# Tuning a minibinder against a histidine phosphatase

The surface this binder covers is mostly loops, together with a short stretch of helix, and it mixes exposed nonpolar side chains with polar and acidic ones. It belongs to a histidine phosphatase family protein from Lactobacillaceae.

Target sequence: MLNVYIVRHGQTDTNKTLAINGSGTNLPLNETGIKQAEALRDSFDIERIDYVYASPLIRAKQTAEILDQGKHEIIYDDRLKEMNYGNWDGEPAAEIHAKYPQAFDDLGYFTENYSDYCTGETYRQLADRLMDFWHDLVNNHGNESVVLVFHGTASRSLVQNILESTGISKIGEMQNAAVTNISVDDTSKKAFLRYYNRSAPCDFFLEPKS

The starting minibinder, 68 residues long: MKINIESTRLEKMYFAYGLAKEMLAVGVDKDEAYEIAAGVQNAPTQEELEAYLERYEQAVAEQRRANQ

Every structure here is computed, so each outcome is a prediction and not a measurement. Each trial mutates the parent, meaning the best binder so far, and is judged against it.

## What do p.Thr8Lys, p.Leu10Val, p.Ala16Ile and p.Ala37Leu do together?

The predicted effect is strongly negative, and the parent stays. In the binder's first helix, Leu10 rests against target His97 and Gly108, which a shorter valine may struggle to reach. The variant has no reliable placement, however, and any of the four mutations could be responsible.

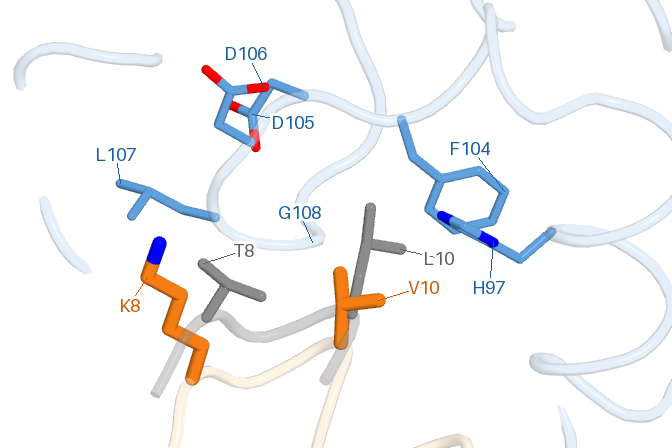
Binder mutations p.Leu10Val and p.Thr8Lys near target His97 and Gly108, with old side chains gray, new ones orange and target residues blue. In every panel, a dashed line is a polar contact in that particular model; a bond that most other predictions lack is treated as absent in the text.

## Does p.Ala38Gln change anything?

Predicted affinity is about the same, so the parent is kept. Ala38, in the binder's second helix, only grazes target Leu18. Glutamine reaches target Gln11 and hydrogen-bonds to the Thr12 backbone, yet these contacts bring no clear benefit here.

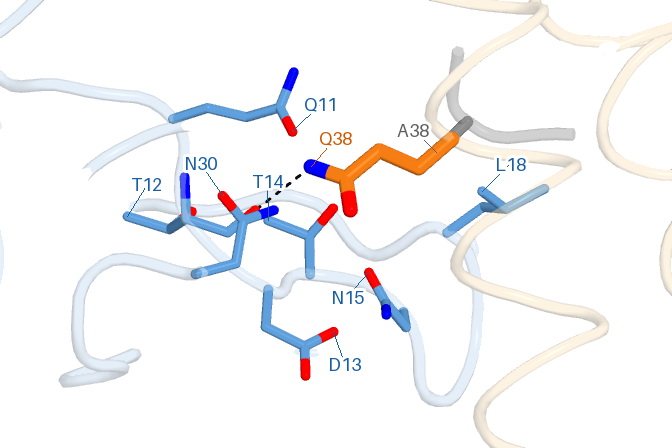
The p.Ala38Gln site beside target Gln11, Thr12 and Leu18.

## How does p.Ala37Glu fare?

It is predicted to be very harmful and is dropped. The binder's Ala37 lies against target Leu18, and with glutamate no dependable complex emerges. A larger, charged group probably suits this close, nonpolar contact poorly.

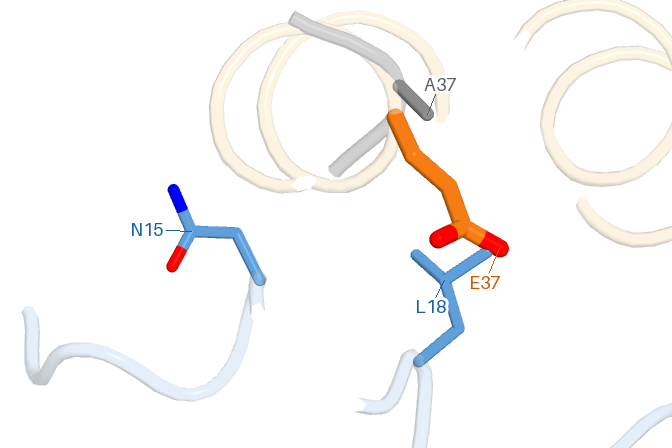
The p.Ala37Glu variant laid onto the parent's pose, near target Asn15 and Leu18.

## What comes of p.Tyr14Leu with p.Tyr34Ser?

Predicted affinity is higher, and this variant becomes the parent. In the first helix, Leu14 keeps tyrosine's packing against target Ala94 and His97 but gives up its hydrogen bonds. In the second, Ser34 lets go of target Asn15 and Leu18.

Elsewhere, binder Met13 loses target Ala94, but binder Thr8 meets target Leu107, binder Leu10 forms a backbone hydrogen bond with that same leucine, and binder Arg9 gains a salt bridge to target Glu173. Removing two bulky rings may let the binder settle differently, though neither mutation can take the credit alone.

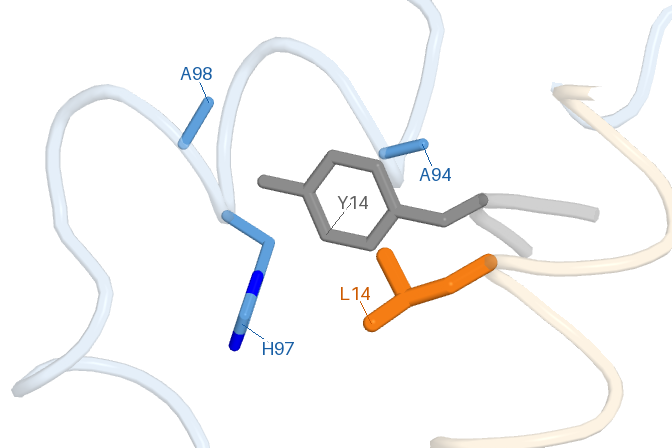
The p.Tyr14Leu site against target Ala94, His97 and Ala98.

## What about p.Leu10Tyr, p.Tyr17Ser, p.Glu22Asp and p.Ser34Phe?

Predicted affinity is much lower, so the set is discarded. No trustworthy pose is found. In the parent, Leu10 nestles among target His97, Leu107 and Gly108, while binder Tyr17 hydrogen-bonds to target Glu95. Disturbing these seems a likelier cause than changing binder positions 22 and 34, which lack stable contacts.

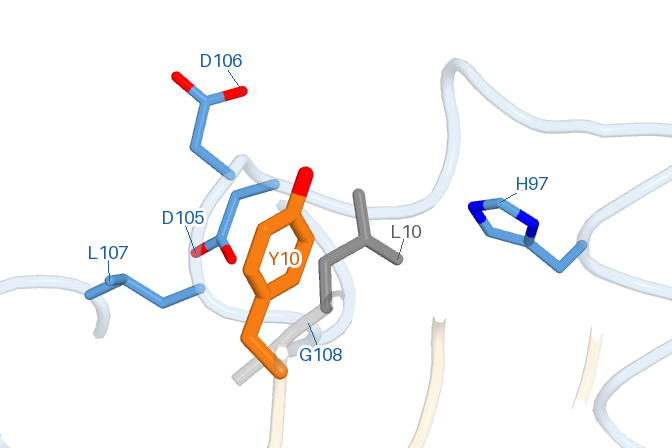
A view of p.Leu10Tyr among target His97, Leu107 and Gly108.

## Where do p.Arg9Lys, p.Leu10Phe, p.Leu14Glu and p.Glu35Phe lead?

The predicted effect is sharply negative, and the parent stands. Binder Glu35 has no lasting target partner, but the other three positions hold the first helix against the target. Putting a charge where binder Leu14 meets target Ala94 could be costly, although the variant's placement is too uncertain to tell.

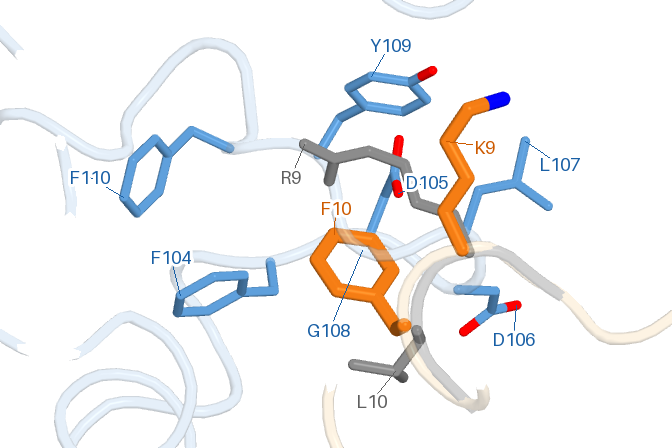
Mutations p.Arg9Lys and p.Leu10Phe overlaid on the parent's pose, by target Leu107, Gly108 and Tyr109.

## How do p.Arg9Leu, p.Leu14Ala, p.Glu35Leu and p.Ala37Val combine?

They are predicted to be very harmful, and none is kept. The model finds no convincing fit. Leucine cannot reproduce binder Arg9's salt bridge to target Glu173, and alanine offers target His97 less surface than binder Leu14 does. Both losses may contribute.

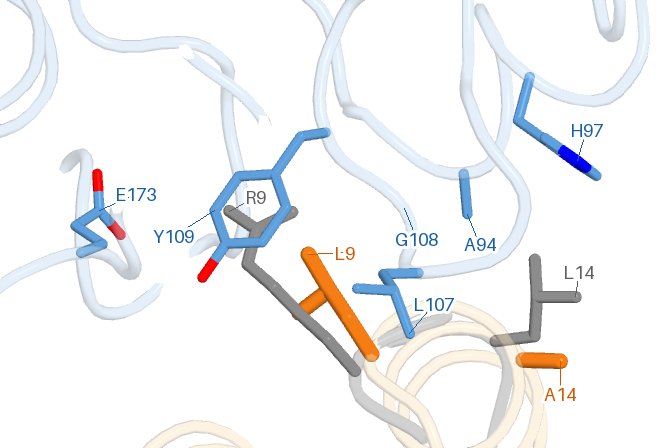
Mutations p.Arg9Leu and p.Leu14Ala on the parent's pose, with target Ala94, His97 and Glu173.

## What happens with p.Ser34Thr and p.Gln41Phe?

Predicted affinity is far lower, leaving the parent in place. On its second helix, Ser34 makes no consistent contact and Gln41 just brushes target Leu18. The variant cannot be placed reliably, and these sparse contacts do not explain why.

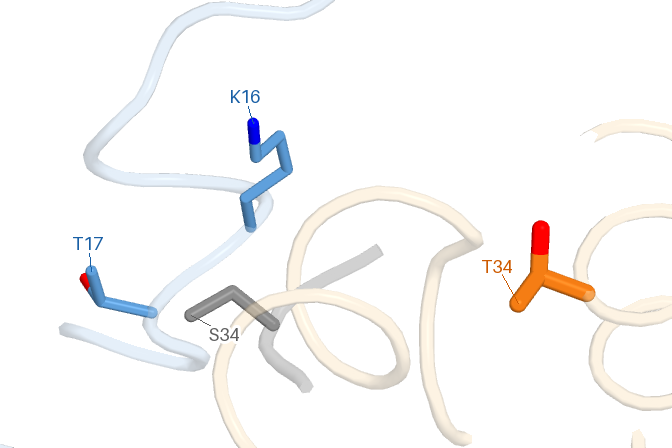
The p.Ser34Thr site on the parent's pose, near target Lys16 and Thr17.

## And p.Gln41Phe alone?

Its predicted effect is also strongly negative, and it is set aside. A ring near target Leu18 sounds chemically reasonable, yet no credible complex results. In this parent, the mutation needs no help from p.Ser34Thr to do damage.

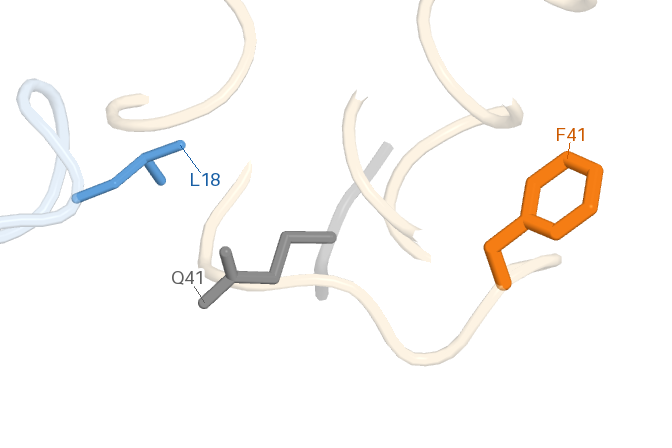
The p.Gln41Phe variant superimposed on the parent's pose, beside target Leu18.

## What follows from p.Thr8Ile and p.Ala37Trp?

The pair is predicted to be very harmful and is rejected. The binder's loop residue Thr8 leans on target Leu107, while its Ala37 now only skims target Leu18. Tryptophan may be too large for that gap, but the pose is uncertain and neither mutation is isolated.

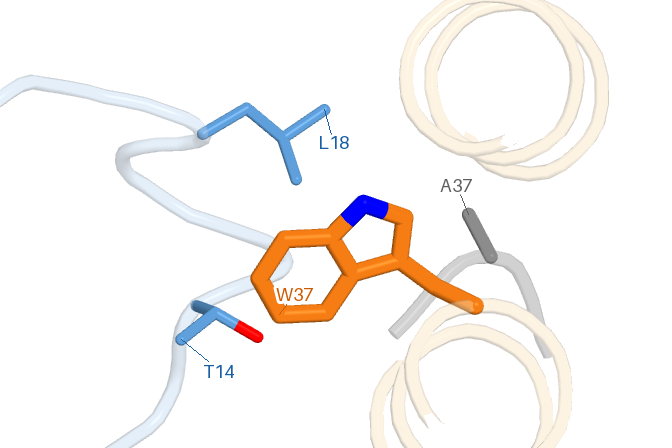
A view of p.Ala37Trp near target Thr14 and Leu18.

## What does p.Ala38Gln do in the current parent?

This time the predicted effect is positive, and the mutation is carried forward. Glutamine again touches target Gln11 and hydrogen-bonds to the Thr12 backbone, a natural job for an amide beside a loop.

Binder Tyr17 also gains target Thr17, and binder Ala37 closes in on target Leu18, although binder Asp31 comes near the like charge of target Asp13. The contrast with the earlier attempt suggests that a contact's value depends on how the rest of the binder sits.

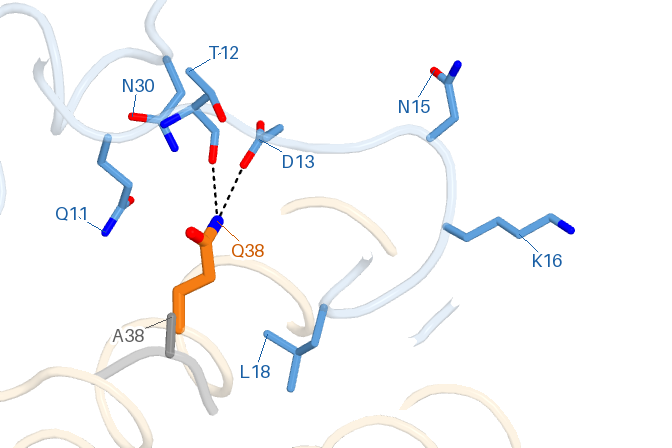
The p.Ala38Gln site with target Gln11, Thr12 and Asp13.

## What is the effect of p.Tyr17Asn?

Predicted affinity is lower, so tyrosine stays. Its ring spreads across target Thr17, Pro92, Ala94 and Glu95, and the residue hydrogen-bonds to that glutamate. Asparagine keeps only target Ala94, apparently being too small to cover the patch.

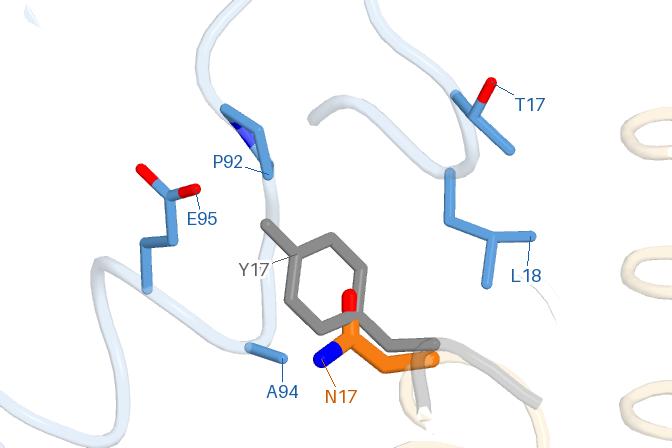
The p.Tyr17Asn site facing target Thr17, Pro92, Ala94 and Glu95.

## How do p.Gln38Asn and p.Asn42Asp perform?

Their predicted effect is heavily negative, and both are dropped. No clear binding mode emerges. Asparagine, one carbon shorter than binder Gln38, may miss the target's Thr12 backbone. The added charge at binder position 42, which lightly touches target Gln175 in the parent, could also matter.

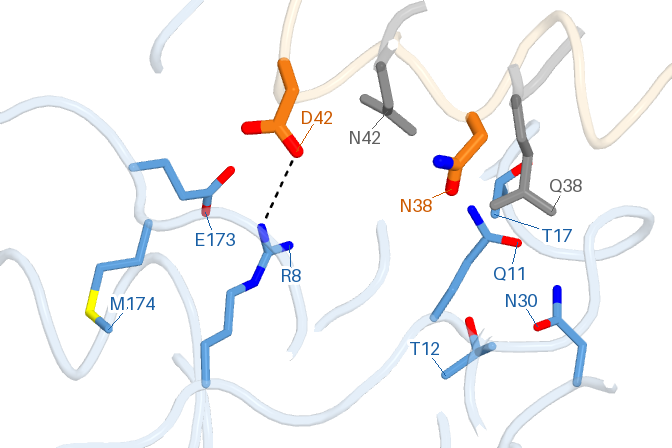
Mutations p.Gln38Asn and p.Asn42Asp near target Gln11, Thr12 and Glu173.

## Does p.Arg65Glu matter?

It is predicted to be harmless but no improvement, and the parent is unchanged. Neither side chain engages the target from this spot in the binder's third helix, which probably explains why reversing the charge does so little.

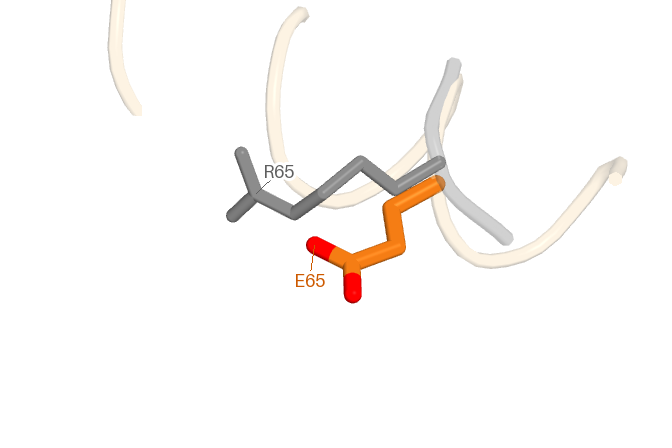
The p.Arg65Glu site, with no target residue close enough to draw.

## What results from p.Leu14Pro, p.Lys30Glu, p.Gln38Asn and p.Gln41Phe?

Predicted affinity is much lower, and the parent holds. Binder Pro14 loses target Ala94 and His97 and may distort its own helix. Binder Asn38 loses the hydrogen bond to target Thr12, as does binder Leu10 its bond to target Leu107. Binder position 30 remains marginal. New contacts, including binder Phe41 against target Leu18, evidently do not compensate.

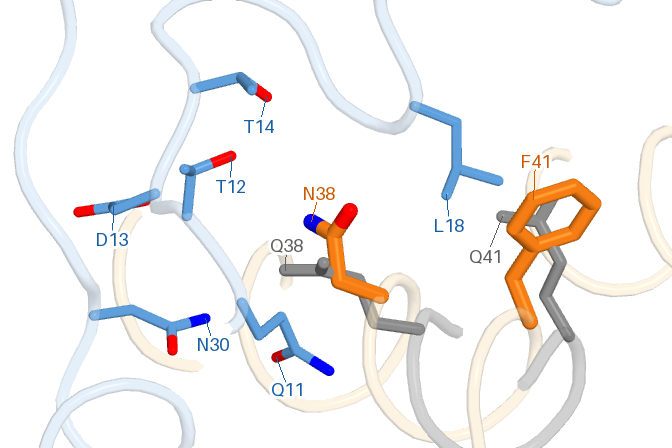
Mutations p.Gln38Asn and p.Gln41Phe beside target Gln11, Thr12 and Leu18.

## What of p.Met13Ile, p.Ala20Thr, p.Lys30Ser and p.Ala37Ile?

The combination is predicted to be very harmful and is not kept. In the parent, flexible Met13 fits among target Ala93, His97 and Phe104, while binder Ala20 and Lys30 are peripheral. Isoleucine and threonine branch near the backbone and may fit these helical sites badly, though there is no reliable pose to check.

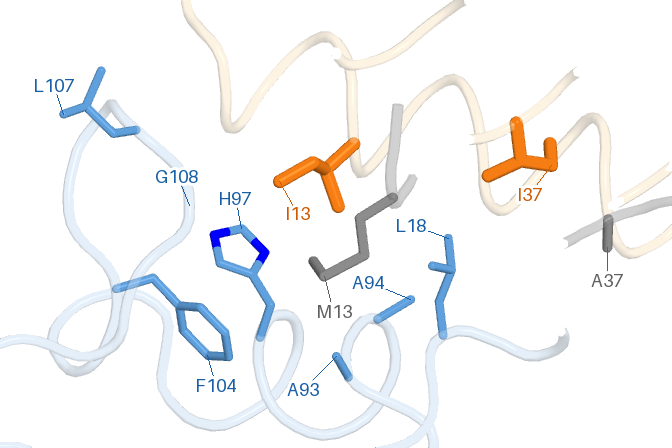
Mutations p.Met13Ile and p.Ala37Ile with target Leu18, Ala93, His97 and Phe104.

## How do p.Glu6Leu, p.Asp31Lys, p.Gln41Phe and p.Arg65Glu fare?

Together they are predicted to be helpful, and all are adopted. Binder Phe41 rests on target Leu18, and replacing binder Asp31 removes a like-charge pairing with target Asp13, without creating a salt bridge. Binder positions 6 and 65 still lack stable contacts, and binder Tyr17 loses target Thr17.

Reduced repulsion and added nonpolar contact plausibly help, but no single mutation can be credited. Phe41 is predicted to be very harmful in an earlier parent, so its value seems to depend on its surroundings.

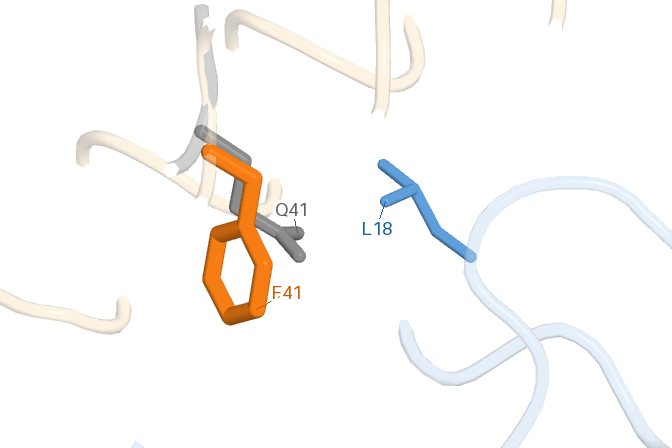
The p.Gln41Phe site next to target Leu18.

## The resulting design

This last variant is the best overall, with a confidently modelled interface and much higher predicted affinity than the start. It carries p.Glu6Leu, p.Tyr14Leu, p.Asp31Lys, p.Tyr34Ser, p.Ala38Gln, p.Gln41Phe and p.Arg65Glu.

Final sequence: MKINILSTRLEKMLFAYGLAKEMLAVGVDKKEASEIAQGVFNAPTQEELEAYLERYEQAVAEQREANQ

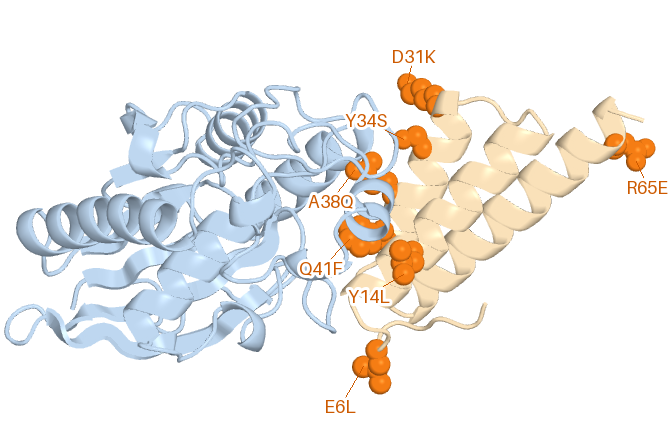
The whole final complex, with the target pale blue, the binder pale orange and side chains that differ from the start as orange spheres.

## What this target wants from a binder

The predictions favor keeping binder Thr8, Arg9 and Leu10 against the target loop from Leu107 to Tyr109, with hydrogen bonds to its backbone. Along the target helix, they favor nonpolar Met13 and Leu14 on the binder, followed by Tyr17, which supplies both a broad ring and a hydrogen bond to target Glu95.

On the binder's second helix, they favor a small Ala37, a Gln38 long enough to reach the target's Thr12 backbone, and possibly no acid at position 31. Binder Phe41 can cover target Leu18, but only a suitable background tolerates it.

They weigh against shrinking binder Tyr17 or putting glutamate at position 37. Combined mutations also cast doubt on bulk at 37, a shorter amide at 38 and proline at 14. A mutation predicted to be neutral or harmful in one parent can still deserve another trial in the next.